Interviewer: The target is a dihydrolipoamide acetyltransferase family protein from Gammaproteobacteria: RSGGRAPTPARGAPGVVYGGGAGPPRPGGGRVHGGGGPLDCRPALGAAPSTREHLAPRATPAVRQFARQQGVELAGLSGSGPDGLITRADVEAAAQGARERFGGERLRGVRRSMALNMARSHAEVVPVTIYGDADLHRWKTARDPLIRLAQALAEACRAEPTLNAWFDGASLSLKLHERLDLGIAVDTPDGLFVPVLRDVGARSAEDLRAGMRRLREDVQARSIPPAEMLGATLTLSNFGTLFGRYANPVVVPPQVAILGAGGIRDEVVAWRGEMAIHPILPLSLSFDHRAATGGEAARFLKVLVNALEQPDG

The starting design is a 68-residue minibinder: MTYKEFFETFEENYADDREAFLEFLREQIEKTDDPEMKRFLELLLEEVSYLGGYFSEFMDNMVSFYLR

The predicted pose of the binder on its target:
């Protein structure tokens, strides 16, 4: 068993860059929406909502790759080539114009994807965050909360299934998940990754610990299979191992909720009529108020805190 | 087909056409003999089908992780 150090949590912005995906395939009509949604942008023809209404931009694969490298959107760009073909020079000119106006460097790769995903979430989700504290004085040692958090989240999901769900804003549909497939936000030098720890509620603490170790190892080695990045029903951000007590983690569709865990610290509390020093775990629960009520979120958080406050094994 | 080849194929041919991508996924699920690839394709098909307007951002994030 490795030393008792907590794994490095997500670095950078708290919250999830994207929704890690669904669990196993759902039966039947898995169509997410009828064409609205962020979905309310431009629905009619079933393609991605980016350039469909303006006809797809004409560019060779090499030019498309170059545009992505330069951070240039092909939609709305006028092509100077035959029949309006967008050329490398067109992309270069657009990139230069933007640099001249702003003077900074464009985001690329994982950092660019994070920025786009966060902007999209802000435009669609109706975010609300509520906060609580778990008093860990009954734990034998208050150090790495991850497995206890996973187990307590499974209990809270059973009590309030609405927070263990996918929500489709276009159809106003809510899909409740019977099992918790928990996205674990991992910040690495190469970016933020959210591998999925499957079926948390049915697994022993030892099995979860082994699974978590494997996920960490595979993410660090950049060898995690793509399937293990799909299907999260709720996400955990353990940002407190970096720094901070509370955050407003960003809910990323199709998930309804995300839990942030802040840094455990000893705090002075009132206990049995006297001052005591207890280890406190600060918690931040963000949810999409289109899909869940404040009452549901509050009851979820209450069950979570109560479960965490039980003596450990 | 490798995961790198898969994401390159998406980026080159399907980034602007969600419905064509869904059909491509269905074809690949029928063709592939690799259980791991098949599981990935099935999970992806369900999630992409459910995402709707988040399709582009979701796929761009995957592409960034596995190609960049």
């Amino acid at each position: 068993r490795s030393g008792g150090r907590a794994p490095t949590p997500a670095r950078g912005a708290p919250g999830v860059v994207y929704g890690g995906g669904a669990g196993p395939p759902r039966p039947g009509g898995g169509r997410v929406h009828g064409g609205g949604g962020p979905l309310d942008c431009r629905p009619a023809l079933g393609a991605a909502p980016s350039t469909r209404e303006h006809l797809a931009p004409r560019a060779t694969p090499a030019v498309r790759q170059f545009a992505r490298q330069q951070g240039v959107e092909l939609a709305g760009l006028s092509g100077s080539g035959p029949d309006g073909l967008i050329t490398r020079a067109d992309v270069e000119a657009a990139a230069q114009g933007a640099r001249e106006r702003f003077g900074g460097e464009r985001l690329r790769g994982v950092r660019r994807s994070m920025a786009l995903n966060m902007a999209r979430s802000h435009a669609e989700v109706v975010p609300v965050t509520i906060y609580g504290d778990a008093d860990l004085h009954r734990w034998k040692t208050a150090r790495d909360p991850l497995i206890r958090l996973a187990q307590a989240l499974a209990e809270a999901c059973r009590a309030e299934p609405t927070l263990n769900a996918w929500f489709d804003g276009a159809s106003l549909s809510l899909k409740l998940h019977e099992r918790l497939d928990l996205g674990i936000a991992v910040d690495t030098p190469d970016g933020l990754f959210v591998p999925v720890l499957r079926d948390v509620g049915a697994r022993s603490a030892e099995d979860l610990r082994a699974g978590m170790r494997r996920l960490r190892e595979d993410v660090q080695a950049r060898s995690i299979p793509p399937a293990e990045m799909l299907g999260a029903t709720l996400t955990l951000s353990n940002f407190g191992t970096l720094f901070g007590r509370y955050a407003n983690p960003v809910v990323v569709p199709p998930q309804v909720a995300i839990l942030g865990a802040g840094g455990i610290r000893d705090e002075v509390v009132a206990w049995r009529g006297e001052m005591a020093i207890h280890p406190i775990l600060p918690l931040s629960l963000s949810f999409d108020h289109r899909a869940a009520t404040g009452g549901e979120a509050a009851r979820f958080l209450k069950v979570l805190v109560n479960a965490l406050e039980q003596p450990d094994g | 087909m490798t995961y790198k080849e898969f994401f390159e194929t998406f980026e080159e041919n399907y980034a602007d056409d969600r419905e064509a991508f869904l059909e491509f996924l269905r074809e690949q699920i029928e063709k592939t003999d690799d259980p791991e690839m098949k599981r990935f394709l099935e999970l992806l098909l369900e999630e992409v089908s459910y995402l709707g307007g988040y399709f582009s951002e979701f796929m761009d994030n995957m592409v960034s992780f596995y190609l960049r």

Where do they meet?

Designer: Mainly along binder helices 3 and 4, which cover a nonpolar target patch around Pro226 and Leu230 and reach target Phe193, Trp166 and Arg120. All structures and outcomes here are predicted rather than measured, and real binding may differ.

Interviewer: We begin with F7I/E11H/F55H/Y66F. Binder Phe7 grazes target Pro226, Glu11 pairs with target Arg68, Phe55 has no stable contact, and Tyr66 hydrogen-bonds to the target's Ile224 backbone. Does this improve, impair or maintain binding?

Designer: It likely impairs it. Phe66 still meets target Pro226, but the hydrogen bond and the Arg68 salt bridge disappear. Either loss could contribute.

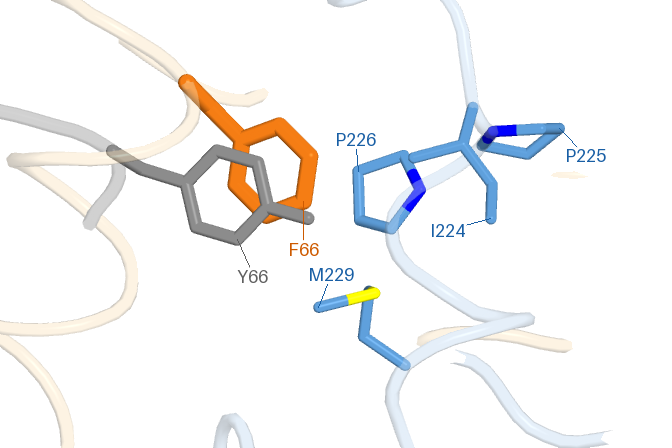
Y66F beside target Ile224 and Pro226, with the old side chain gray, the new orange and target residues blue. In every panel, a dashed line is a polar contact in that particular model; the description keeps to bonds found in a majority of the models.

Interviewer: Binder Asp16 pairs with target Arg64, and Leu51 rests against target Pro254. Would D16E/L51Q leave binding unaffected?

Designer: Essentially yes, in the prediction, so the baseline stays. Glu16 loses the salt bridge and Gln51 only brushes target Pro253 and Pro254, suggesting neither original contact is essential here.

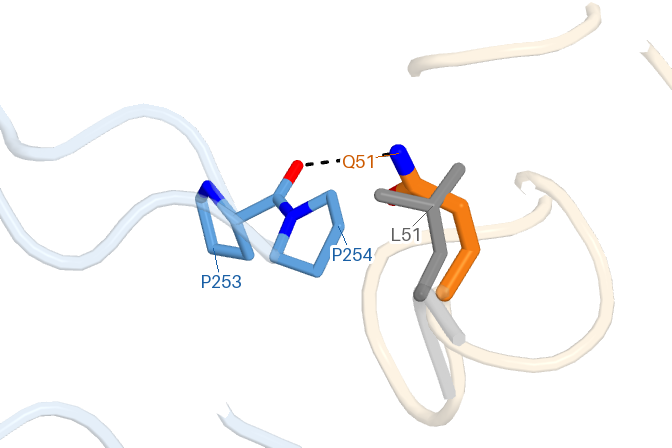
L51Q near target Pro253 and Pro254, with the old binder overlaid on the new pose.

Interviewer: Binder Val48 has no lasting contact, while Gly53 hydrogen-bonds through its backbone to target Arg120. Does V48M/G53V make a better binder?

Designer: No, it is predicted to be no different and isn't kept. Met48 finds no partner, and Val53 retains the bond, which needs no particular side chain.

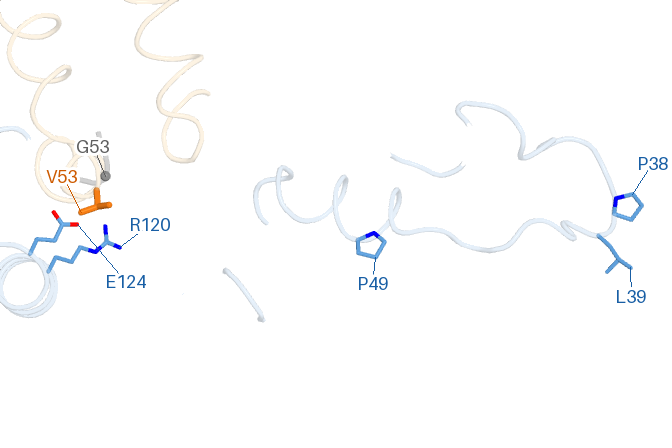
G53V with target Arg120 and Glu124.

Interviewer: Binder Leu44 lies against target Leu230, and loop residue Gly52 has no stable contact. Does L44V/G52F compromise recognition?

Designer: Yes, predicted recognition suffers badly, with no reliable placement of the binder. Valine may be too short, or the loop may need glycine's flexibility.

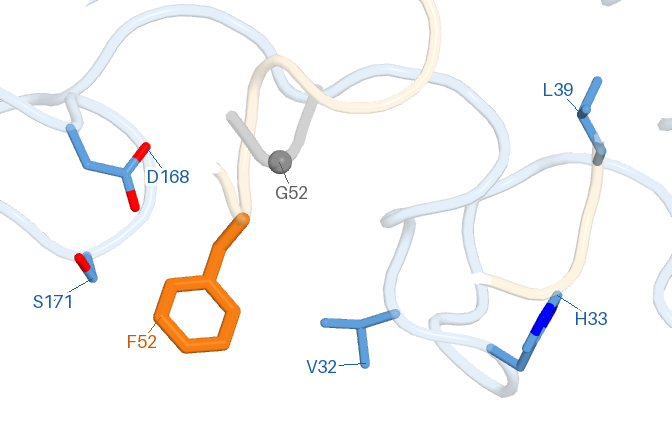
G52F with target His33, Leu39 and Asp168.

Interviewer: Binder Phe40 covers target Pro226, Ala227 and Leu230, and Glu57 pairs with target Arg120. Binder Arg68 skims the target, while Arg18 has no steady partner. Does R18M/F40I/E57A/R68Y sacrifice binding strength?

Designer: Yes, expected strength falls sharply, and no convincing complex forms. Losing the aromatic ring or the salt bridge could be responsible.

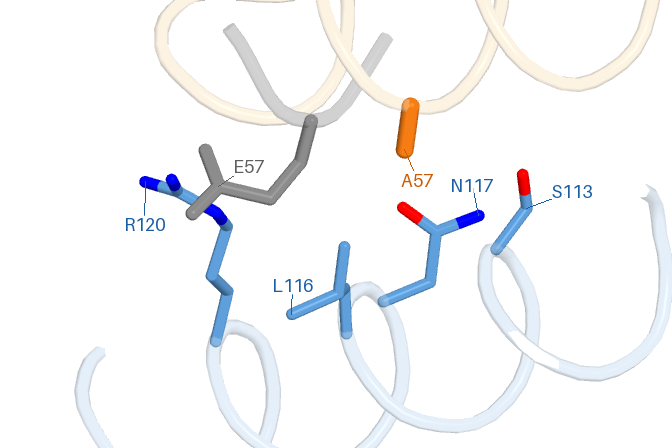
E57A with target Leu116, Asn117 and Arg120.

Interviewer: Binder Tyr54, on helix 4, touches target Arg120, Glu124 and Pro253, and Leu25 has no regular contact. Does the L25I/Y54D variant bind more tightly than the baseline?

Designer: Yes, as modelled, and it becomes the baseline. Asp54 touches target Arg120, and the binder shifts, bringing its Leu51 against target Pro253. An acid may suit the arginine, but target Glu124 puts a like charge nearby, so the contacts don't fully explain the gain.

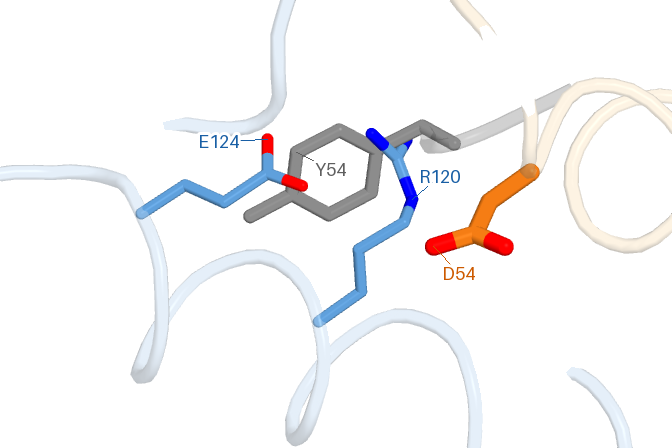
Y54D near target Arg120 and Glu124, with the old binder overlaid on the new pose.

Interviewer: Binder Arg39 pairs with target Glu228, Leu44 meets target Leu230, Asp54 meets target Arg120, and Phe65 nestles against target Phe193, Arg222 and Ile224. What is your estimate for R39A/L44K/D54T/F65I?

Designer: It likely impairs binding severely, leaving no dependable pose. A charged lysine facing target Leu230 is one plausible cause, alongside the lost ring and salt bridge.

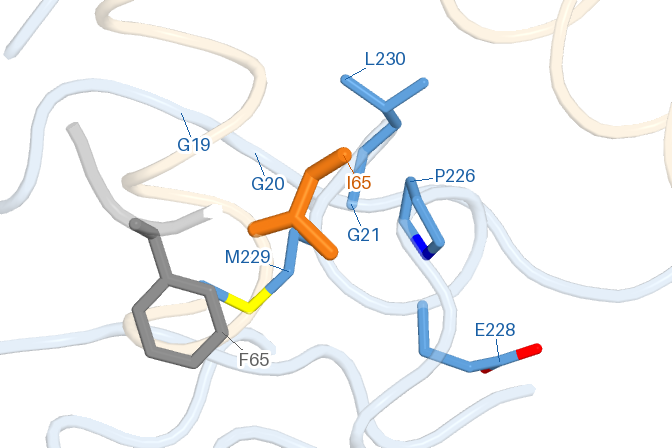
F65I overlaid on the earlier pose, with target Pro226, Met229 and Leu230.

Interviewer: Binder Tyr50, on helix 3, touches target Trp166, Asp168, Lys175 and Pro254 and hydrogen-bonds to the target's His33 backbone. Binder Asn61 grazes target Ser113. Would Y50W/N61H leave binding unaffected?

Designer: No, predicted binding rises, and both mutations carry forward. Trp50 gives up the hydrogen bond but also reaches target Phe167, Ser173 and Leu174, so its larger ring probably covers these strands better. His61 may contribute too, settling against target residues including Ser113 and Asn117.

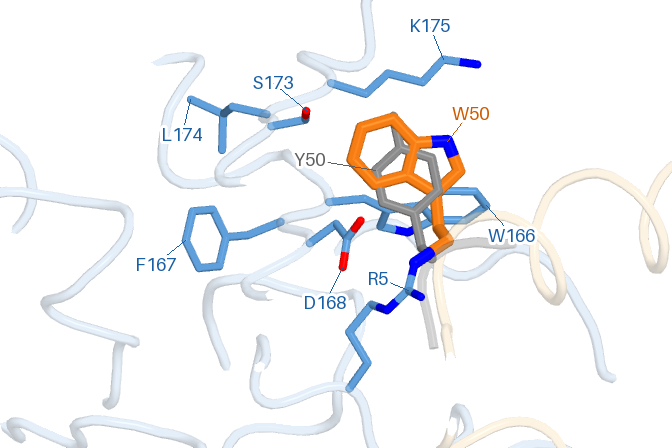
Y50W with target Trp166, Phe167, Leu174 and Lys175.

Interviewer: Binder Glu47 touches target Trp166 and Pro254 and hydrogen-bonds to the target's Gly231 backbone. Binder Leu51 also meets Pro254, Asp60 hydrogen-bonds to target Gln65, and Arg68 brushes target Arg222. Does E47Q/L51M/D60R/R68K make a better binder?

Designer: Yes, by prediction, and this is the new baseline. Gln47, Met51 and Lys68 keep the same partners, while Arg60 loses its contact. Neutral glutamine may be easier to bury than glutamate, but the contacts leave the gain unexplained.

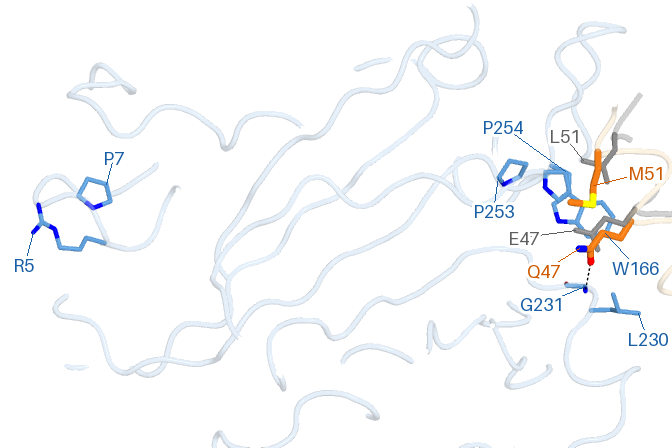
E47Q/L51M with target Trp166, Gly231 and Pro254.

Interviewer: Binder Trp50 spans the target's strands, Met51 and Asp54 meet target Pro254 and Pro253 respectively, and Met62 touches target Pro226 and Met229. Does W50Y/M51I/D54M/M62V compromise recognition?

Designer: Yes, heavily, in the model. Tyr50 holds only target Trp166 and Lys175, and Val62 merely skims target Leu230. The smaller side chains probably cost more than Met54 gains by reaching target Arg120 and Glu124.

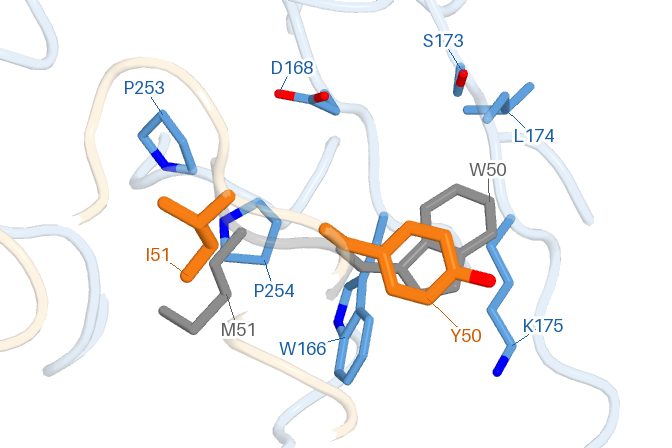
W50Y/M51I with target Trp166, Lys175 and Pro254.

Interviewer: Binder Glu46 touches target Trp166 and pairs with target Lys175, both also covered by Trp50. Binder Phe55 has no stable partner, and Phe65 sits among target Phe193, Val219, Arg222, Ile224 and Met229. Does E46Q/W50S/F55E/F65V sacrifice strength?

Designer: Yes, a large loss is expected. The salt bridge goes, Ser50 retains only target Trp166 and Pro254, and Val65 only target Phe193. Removing both large rings likely leaves these surfaces poorly covered.

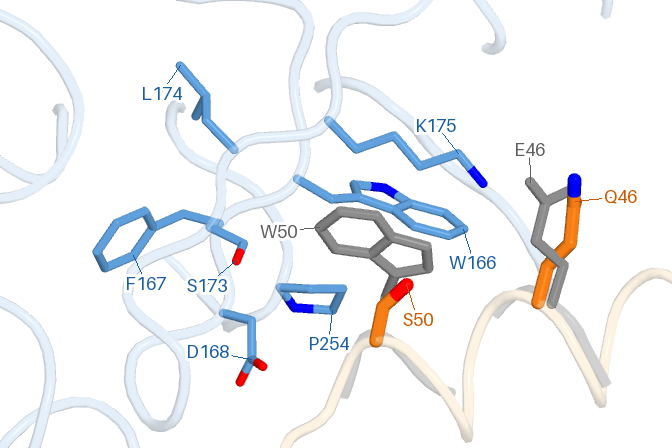
E46Q/W50S with target Trp166, Lys175 and Pro254.

Interviewer: Binder Ser56 makes no lasting contact, and Glu57 now just grazes target His33 and Asn117. Does the S56Q/E57D variant bind more tightly?

Designer: No, about as tightly in the prediction, so the baseline stands. Asp57 gains a hydrogen bond to target Asn117, which may do little more than replace one to water.

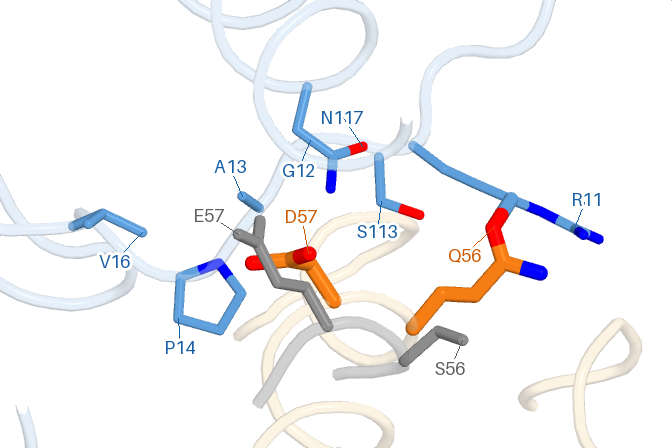
S56Q/E57D with target Ser113 and Asn117.

Interviewer: Binder Leu44 still meets target Leu230, and Phe65 occupies its pocket, with a backbone hydrogen bond to target Arg222. Does L44Y/F65W improve, impair or maintain binding?

Designer: It likely impairs it greatly. Tyr44 still touches target Leu230, but Trp65 keeps only target Phe193, and contacts elsewhere loosen as the binder shifts. Either larger side chain may be too bulky.

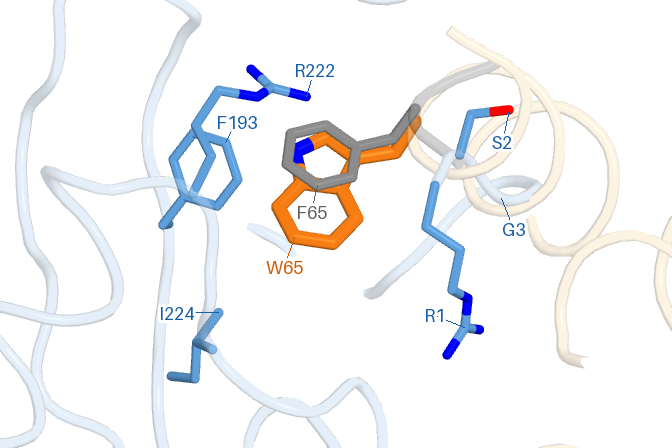
F65W with target Phe193, Arg222 and Ile224, the old binder overlaid on the new pose.

Interviewer: Binder Phe40 and Phe65 cover their nonpolar patches, Asp54 touches target Pro253, and Lys68 brushes target Arg222. Would F40K/D54N/F65N/K68S leave binding unaffected?

Designer: No, predicted binding drops steeply, and the binder has no credible placement. This step makes both aromatic positions polar, which probably undermines the hydrophobic interface.

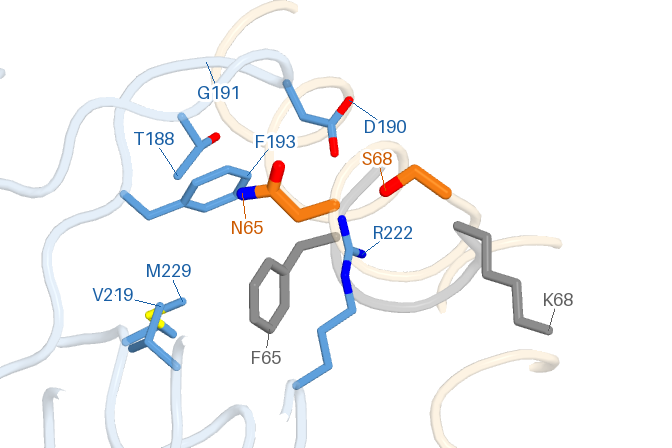
F65N/K68S overlaid on the earlier pose, with target Phe193, Val219 and Arg222.

Interviewer: Binder Asp16 now lacks a stable contact, while Gln47 engages target Trp166, Gly231 and Pro254. Does D16G/Q47G make a better binder?

Designer: No, a worse one is predicted. Gly47 loses the hydrogen bond and hardly reaches target Trp166, and binder Met51 leaves target Pro254. Glycine may also destabilize helix 3.

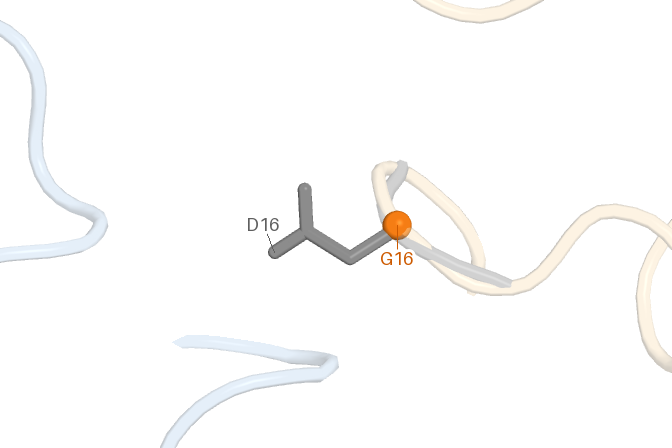
D16G with the old binder overlaid on the new pose and no target residue near enough to draw.

Interviewer: Which design comes out best overall?

Designer: The one carrying L25I/E47Q/Y50W/L51M/Y54D/D60R/N61H/R68K, predicted to be far better than the start, with a confidently modelled interface: MTYKEFFETFEENYADDREAFLEFIREQIEKTDDPEMKRFLELLLEQVSWMGGDFSEFMRHMVSFYLK

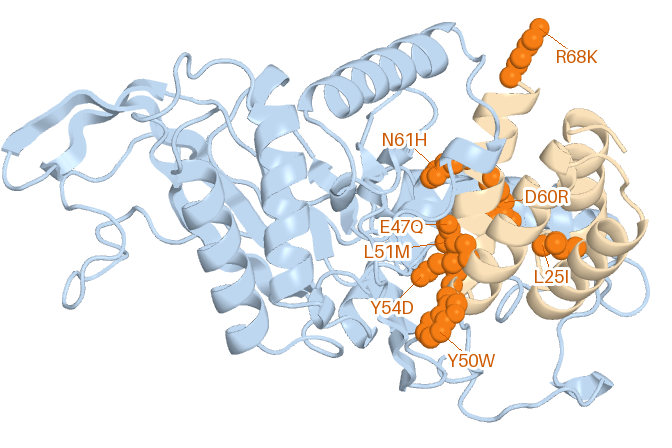
The final complex, with the target pale blue, the binder pale orange and mutated side chains as orange spheres.

Interviewer: What does this target want from a binder?

Designer: The predictions favor well-fitted aromatic anchors: tryptophan at binder position 50, across the strands around target Trp166, and phenylalanine at 65, between target Phe193 and Met229. They also favor nonpolar cover around target Pro226 and Leu230, supplied by binder Phe40, Leu43, Leu44, Phe58 and Met62. Binder Gln47 and Tyr66 add side chains that hydrogen-bond to the target's backbone. Changes at binder positions 48, 53 and 56 appear tolerated.

The predictions argue against shrinking Trp50, resizing Phe65 or Leu44, putting charge at 40 or 44, and removing those hydrogen bonds. Since every step combines mutations, each of these preferences remains an inference.